User: I want to learn what makes a nanobody fit one awkward patch of a protein surface. The patch is mostly helical, with greasy and aromatic side chains lying beside acids and polar groups, so a binder has to bury the first without stranding the second. The target is a DUF4180 domain-containing protein from the Sinorhizobium/Ensifer group.
The target sequence is: MEQLIEIANTRILQCADEGTPLRAAGDANDFLGDAWAHTADMLAIPVARLGPDFLDLSTRVAGEVFQKFVNYRMKCAIVGDISVALEGSKALRDFVRETNKGNALWFVRDFDELRIKLAGAA
The starting nanobody is: QVQLQESGGGLVEAGGSLRLSCLGSGLISSFLAVGWFRQAPGKEREFVASITIRGGSTNYADSVKGRFTISRDNAKNTVYLQMSSLKPEDTAVYYCAGKYRGNTQVWGQGTQVTVSS

Backbone model:
Amino acid sequence: MEQLIEIANTRILQCADEGTPLRAAGDANDFLGDAWAHTADMLAIPVARLGPDFLDLSTRVAGEVFQKFVNYRMKCAIVGDISVALEGSKALRDFVRETNKGNALWFVRDFDELRIKLAGAA
Amino acid sequence: QVQLQESGGGLVEAGGSLRLSCLGSGLISSFLAVGWFRQAPGKEREFVASITIRGGSTNYADSVKGRFTISRDNAKNTVYLQMSSLKPEDTAVYYCAGKYRGNTQVWGQGTQVTVSS
């Protein structure tokens, strides 16, 4: 069940673990529609909702999805453990490091880490 | 920018049905999603239902699930809200809205729905 929560004046739609996987930029439309329905400023998408190619940067899936979120000014946090994918890809490690420096798209291990990043960004 | 115009509001008895229409002045496929919101006197505007235009994915407020159905007809540039099992608590001005890129939303002018007991 999706849940709207608020942390540091940011309204976050916590997406359910189950549901249509985020496989391509077209799938992002439904996440954005859900965020709009809940008046959310940020999507928190669990790793379980990611399609199998999402973390493989050579597929360009993540880049296209994130560009769509940017176009709709929707902030996004990917929530969960991606350590196995990080070990297997320098490109992913570099990407995660760089995007986590910003304020639009983050990879965090859990909601405790998300709370910390939002409090520090406020 | 596509403009939206609601129609189909009116007075209906409790338990009755009503269909609202939201007509776009141009192609509604330019929206990510179209939705219905409502505002009763003295209350904040609340979400009712939405549909993504290309994917057809729907969302409903808990208060209307099972009673209201949102749909779209892209050929007619129209989004519909079929309301059934209406209650006096559904009385409100109903607004159609469309979501664009950025923070931009387009709103219709509203249509009154009144449900008598």
What does the starting interface look like?

Expert: Number both chains sequentially as shown. The target's W36 is the centrepiece: the binder's A33, F37, S50, A97, K99 and Q105 all lie against it, and Q105 also hydrogen bonds to it. L32 in CDR1 reaches the target's N29, L32 and Y72. In CDR2, T52 hydrogen bonds to D30 and N59 to D34. In CDR3, R101 covers N71 and Y72, while G102 pairs backbone to backbone with N71. All of this, including every verdict on binding below, comes from predicted structures; none of it has been measured.

User: Take a variant with two changes, V to G at position 34 and T to N at position 52. What are they predicted to do to the strength of the complex?

Expert: V34, in CDR1, only grazes W36, while T52 makes that hydrogen bond to D30. The prediction is that the pair weakens the complex, by a large margin. The model no longer places either residue confidently, so there are no new contacts to read. Glycine gives up valine's nonpolar side chain, which may matter, but the two changes can't be separated. The starting design remains the working design.

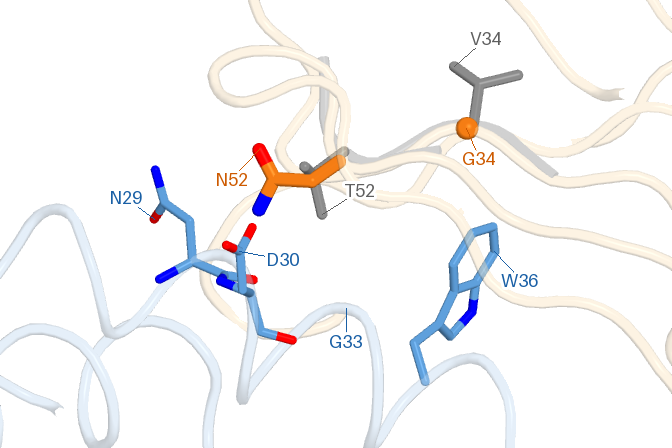
V34G and T52N near the target's N29, D30, G33 and W36, with the old side chains in gray, the new ones in orange and the target's residues in blue. Here and below, any dashes link polar atoms that lie close in one sampled model; the text follows the consensus of the predictions, so the two can differ.

User: Now CDR3: R to Y at position 101 with G to D at position 102. How would you summarise the predicted consequence for binding?

Expert: R101 lies against N71 and Y72, and G102 holds the backbone pairing with N71. Reduced binding is predicted, and the drop is large. Neither new residue gets a trustworthy position. One possible reason is that aspartate puts a charged side chain where glycine had none, right at a backbone contact. Tyrosine could equally be at fault. The working design is unchanged.

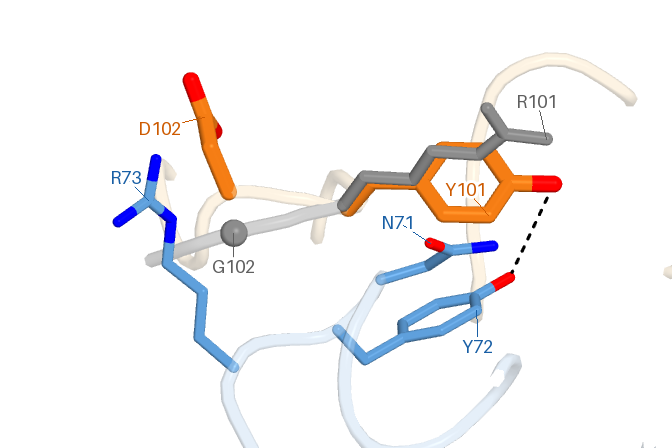
R101Y and G102D beside the target's N71, Y72 and R73.

User: Try one change alone, A to W at position 33. Is binding expected to be preserved?

Expert: A33 is a small CDR1 residue resting on W36. No, binding is predicted to be much reduced. The modelled complex loses its confident arrangement, so tryptophan's own contacts can't be described. Size is the likely problem: a bulky ring replaces a methyl group where the binder already sits close to W36. Alanine stays.

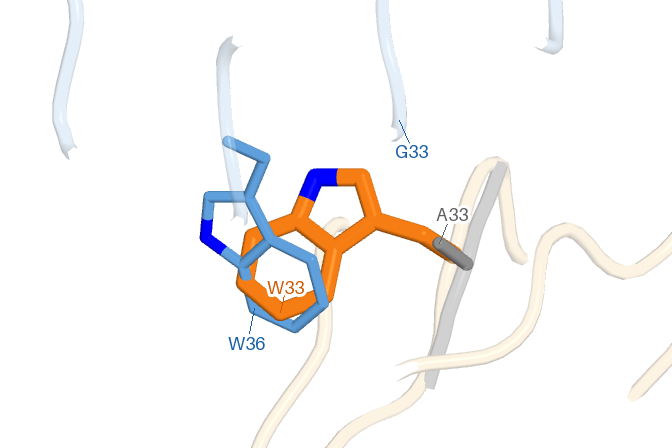
A33W at the target's G33 and W36.

User: Next, K to Y at position 99 and Y to R at position 100, both in CDR3. What do they do to the predicted interaction with the target?

Expert: K99 lies along W36, and Y100 just brushes Y72. Together the changes are predicted to tighten the interaction. Y99 now reaches L32 and Y72 as well as W36, while R100 still only brushes Y72. Q105 loses its packing on W36. An aromatic side chain among nonpolar and aromatic neighbours is a plausible reason, though R100 may contribute. Both changes carry forward, so the working design now has Y99 and R100.

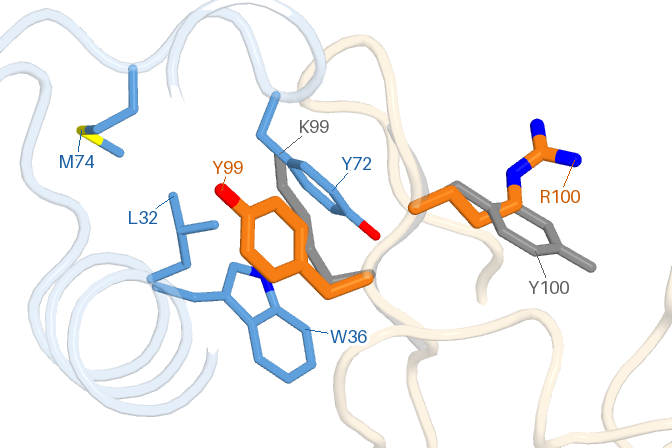
K99Y and Y100R near the target's L32, W36, Y72 and M74.

User: On that design, change L to R at position 32 and S to H at position 57. Is predicted binding better or not?

Expert: L32 packs against N29, L32 and Y72 of the target, and S57 lightly touches D30. Not better: it's predicted to be far worse, and neither replacement is placed with confidence. Arginine brings a positive charge to a spot where leucine met a leucine and a tyrosine, which is a reasonable suspect. Histidine's share is unknown. Both changes are dropped.

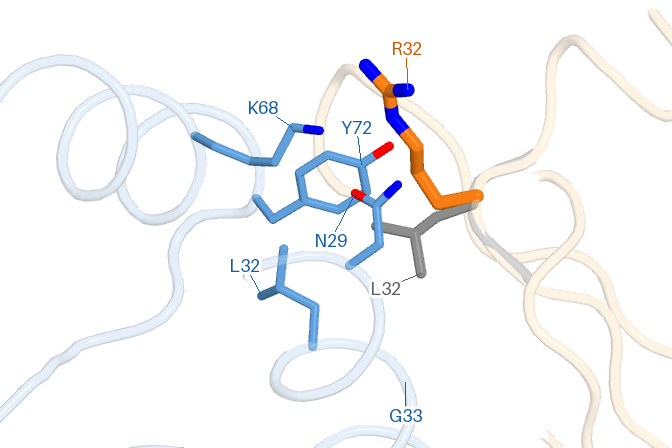
L32R beside the target's N29, L32, G33, K68 and Y72.

User: Quick check on a single change, R to P at position 101: predicted gain, loss or wash?

Expert: In the working design R101 packs against Y72. This is a predicted gain. P101 keeps the contact with Y72, and Q105 regains its packing on W36. Proline is uncharged and more rigid than arginine, which may suit a loop lying against an aromatic ring. Because the change was made alone, the improvement belongs to it. P101 joins the working design.

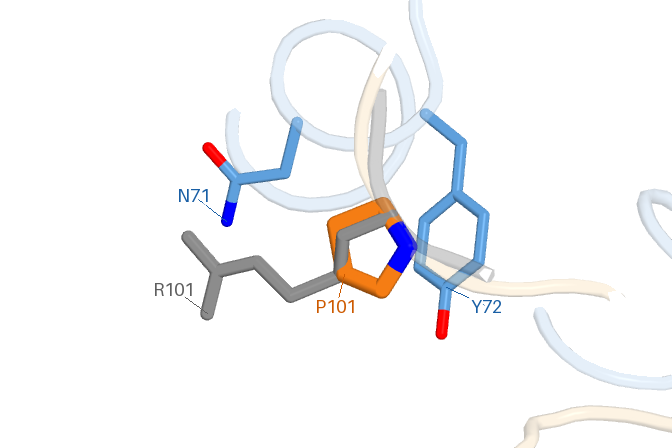
R101P against the target's N71 and Y72.

User: What would G to V at position 35 plus Y to R at position 99 do to the computed strength?

Expert: G35, in CDR1, barely meets W36; Y99 spans L32, W36 and Y72. The pair is predicted to weaken the complex severely, leaving no dependable placement for either residue. Valine adds bulk at a glycine, and arginine swaps an aromatic ring for a charge. Either could be responsible. The working design keeps G35 and Y99.

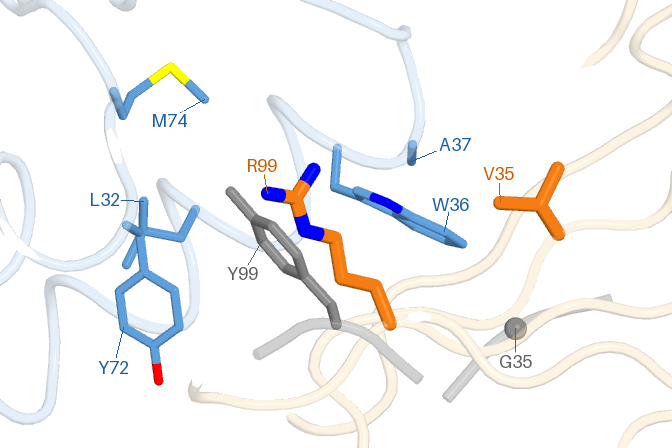
G35V and Y99R near the target's L32, W36, A37, Y72 and M74.

User: Consider G to S at position 55, in CDR2, with P to G at position 101. What is the predicted consequence for binding?

Expert: G55 has no steady contact with the target, and P101 packs on Y72. Reduced binding is predicted, a plain loss though not a collapse. S55 gains hydrogen bonds to D30 through both its backbone and its side chain, and R54 gains one to the backbone of G26. But G101 only grazes Y72, L32 and Y99 also let go of Y72, and S50 leaves W36. The new polar contacts probably don't repay that lost packing. P101 and G55 stay.

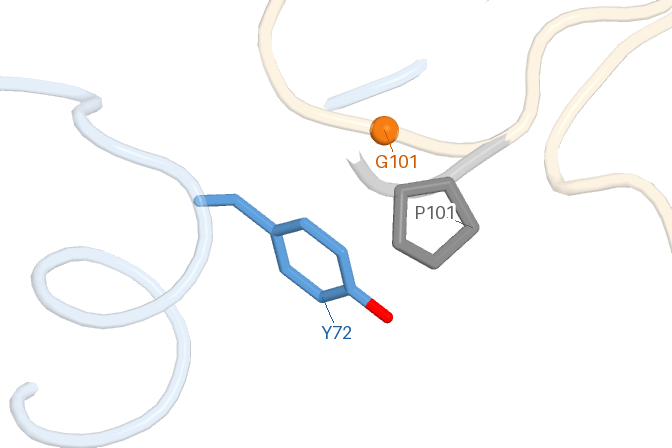
P101G at the target's Y72.

User: L to I at position 32 looks gentle. Pair it with S to G at position 50. Is binding predicted to survive intact?

Expert: L32 covers N29, L32 and Y72, while S50, in CDR2, packs on W36. No, binding is predicted to be reduced, again plainly. I32 keeps all three of leucine's contacts, but G50 has no steady one. Elsewhere, P101 loses Y72, G102 loses its pairing with N71, and Q105 loses its packing on W36. Losing the serine side chain beside W36 may be part of the cause, but isoleucine isn't cleared. Neither change is kept.

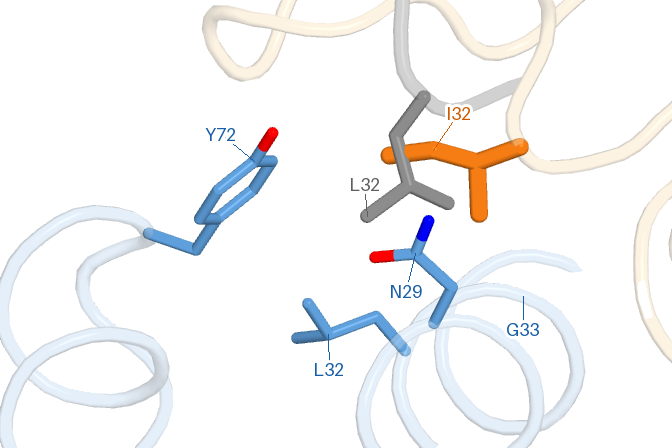
L32I beside the target's N29, L32, G33 and Y72.

User: And L to M at position 32 with G to R at position 98? What happens to the modelled interaction?

Expert: L32 has the same three partners, and G98, in CDR3, just touches W36. The changes are predicted to loosen the interaction greatly. M32 still meets N29 and Y72 but no longer the target's L32; R98 merely touches W36, as glycine did. That modest shift in contacts doesn't account for so large a drop. The working design stands.

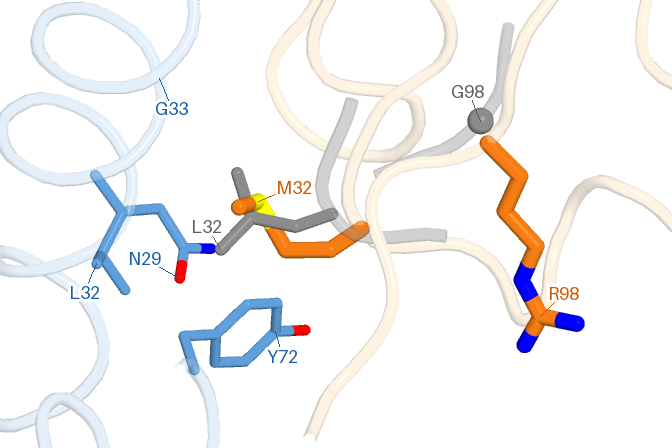
L32M and G98R near the target's N29, L32, G33 and Y72.

User: Put lysine back at position 99, so Y to K, alone. Is the prediction better or not?

Expert: Y99 packs on L32, W36 and Y72. Not better; it's predicted to be about the same. K99 keeps W36 and Y72 and loses only L32. Lysine's long carbon chain can probably lie along those rings much as tyrosine does. So tyrosine isn't strictly required here, which leaves the source of the earlier gain from Y99 and R100 less certain. The working design keeps Y99.

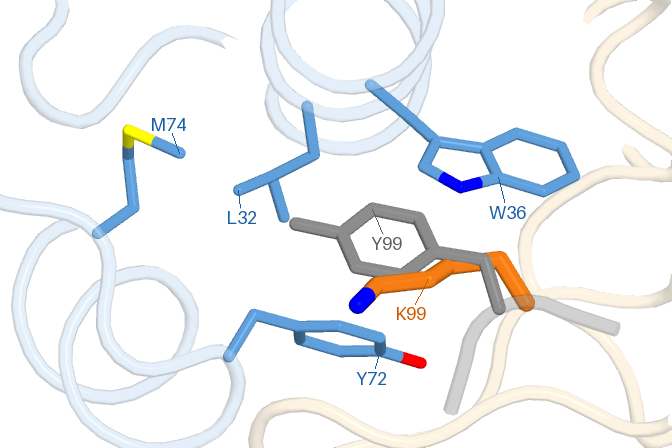
Y99K among the target's L32, W36, Y72 and M74.

User: V to I at position 34, together with G to L at position 98: gain, loss or wash on the predictions?

Expert: Both V34 and G98 only skim W36. This is a predicted loss, of plain size. I34 and L98 still only skim W36, and S57 even picks up a hydrogen bond to D30. The contacts don't explain the result; added bulk at either position is a possibility, no more. Both changes are set aside.

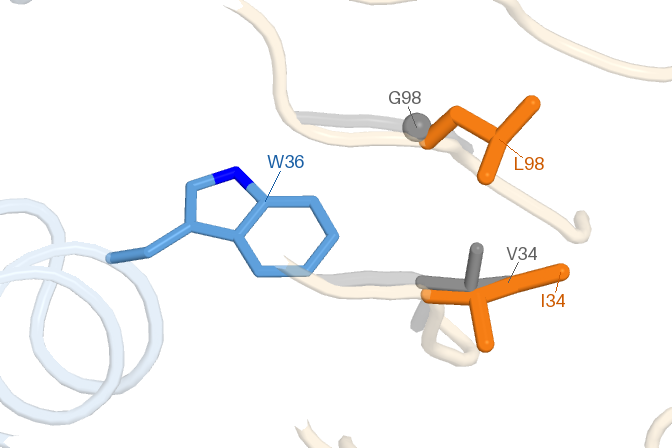
V34I and G98L beside the target's W36.

User: Now cut position 99 right back, Y to A, with nothing else altered. What does that do to the expected strength?

Expert: Y99 bridges L32, W36 and Y72. Trimming it is predicted to weaken the complex a great deal. A99 touches only W36. Set beside the lysine variant, this suggests that position 99 needs a side chain long enough to reach Y72. Y99 stays.

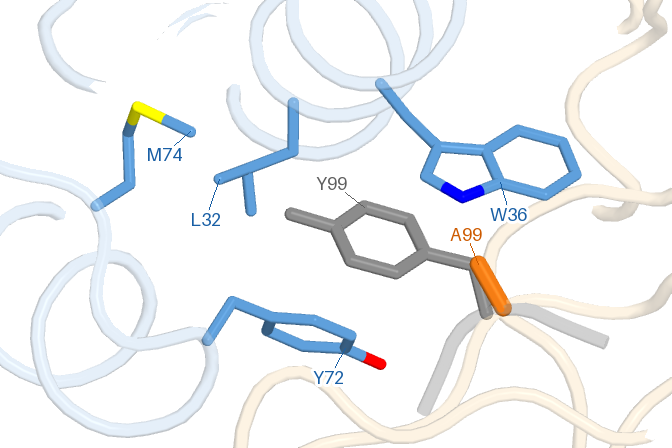
Y99A near the target's L32, W36, Y72 and M74.

User: Back to CDR2: T to V at position 52 and R to S at position 54. How would you sum up the predicted effect?

Expert: In the working design T52 only brushes N29, D30 and G33, and R54 has no steady contact. Enhanced binding is predicted. V52 now packs on N29, S54 brushes the same residue, and S57 gains a hydrogen bond to D30. Valine's nonpolar side chain may settle better where threonine was making no hydrogen bond, but the two changes came together and share the credit. Both enter the working design.

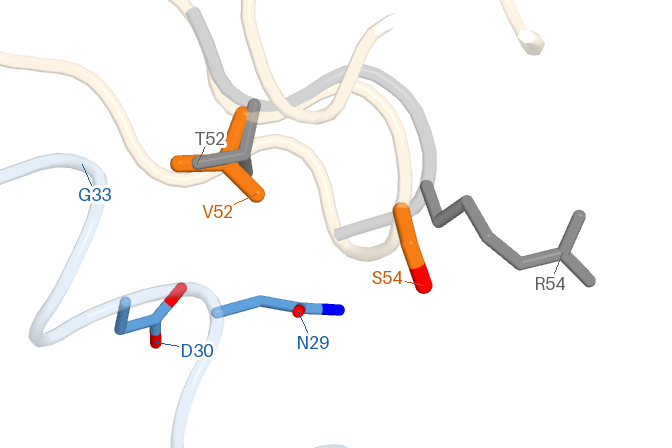
T52V and R54S near the target's N29, D30 and G33.

User: With those in place, revisit A to W at position 33, adding G to Y at position 102. Does predicted binding hold?

Expert: A33 rests on W36, and G102 keeps its backbone pairing with N71. No, binding is predicted to be greatly reduced, with neither new residue confidently placed. Tryptophan alone failed here in the earlier design, so its bulk is again a fair suspect; tyrosine at 102 can't be judged from this pair. The working design keeps A33 and G102.

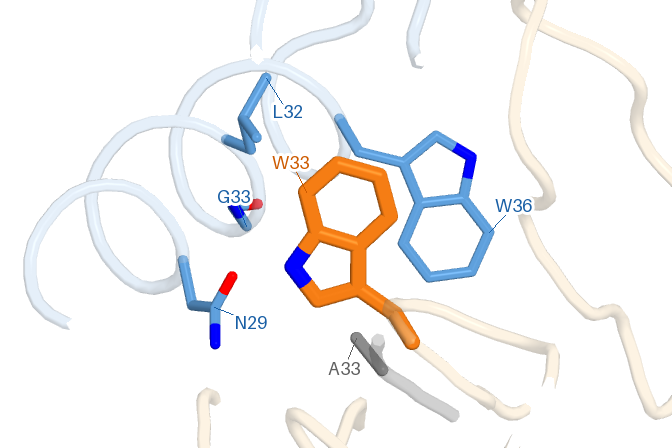
A33W near the target's N29, L32, G33 and W36.

User: What about N to L at position 103, late in CDR3, by itself? How does the modelled interaction respond?

Expert: N103 barely meets R73. Nothing notable is predicted; the interaction holds. L103 does pack on R73, yet the extra contact brings no clear benefit, perhaps because a nonpolar side chain offers little to a charged one. The working design keeps N103.

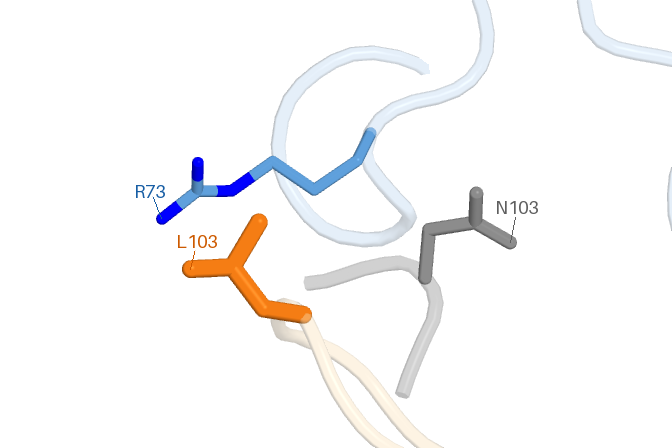
N103L at the target's R73.

User: And A to Y at position 33 with G to S at position 102: better, or not?

Expert: The old contacts are the same pair, A33 on W36 and G102 with N71. Not better: the prediction is far worse, and the model finds no convincing position for either residue. Another large ring at 33 fits the suspicion about size, though serine at 102 could also contribute. Neither change is adopted.

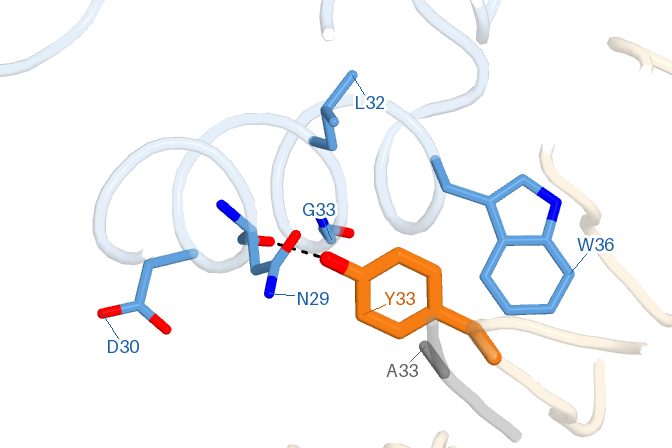
A33Y near the target's N29, D30, L32, G33 and W36.

User: So which design comes out best overall?

Expert: The one carrying V52, S54, Y99, R100 and P101, which is predicted to bind far better than the starting nanobody, through an interface modelled with confidence.
The final sequence is: QVQLQESGGGLVEAGGSLRLSCLGSGLISSFLAVGWFRQAPGKEREFVASIVISGGSTNYADSVKGRFTISRDNAKNTVYLQMSSLKPEDTAVYYCAGYRPGNTQVWGQGTQVTVSS

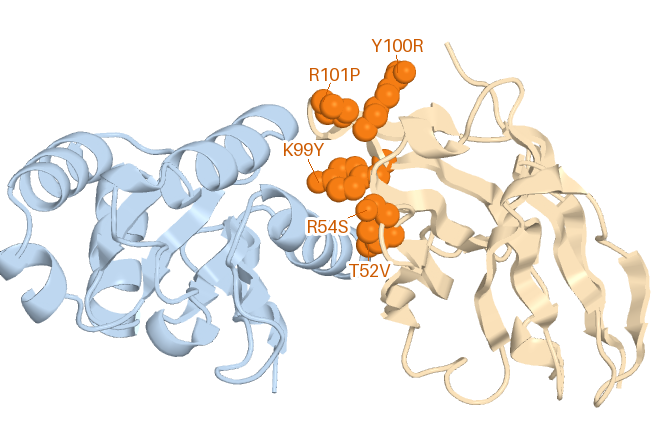
The whole final complex, with the target in pale blue, the binder in pale orange, and the side chains that differ from the start as orange spheres.

User: What, then, does this target want from a binder?

Expert: The predictions favor close packing around W36, with A33, F37, S50, A97, Y99 and Q105 all against it, and Q105 hydrogen bonding too. Keep position 33 small: tryptophan failed even alone. At 99, use a side chain that reaches Y72; tyrosine and lysine score alike, while alanine falls far behind.

At 101, proline beats arginine in a clean comparison. Glycine and tyrosine did poorly there, though each came with a second change. Leucine at 32 is the safe choice against N29, L32 and Y72: arginine, isoleucine and methionine all sat in losing variants, but never alone. Glycine at 102 deserves the same caution, since it pairs with N71 through its backbone and every variant replacing it lost.

Around the edge, polar groups should answer the acids, as S57 does with D30 and N59 with D34. Valine at 52 is favored alongside serine at 54, their shares unresolved. Avoid trading packing on W36 and Y72 for extra hydrogen bonds, and don't count on a new contact at the rim, such as leucine 103 on R73, to improve binding.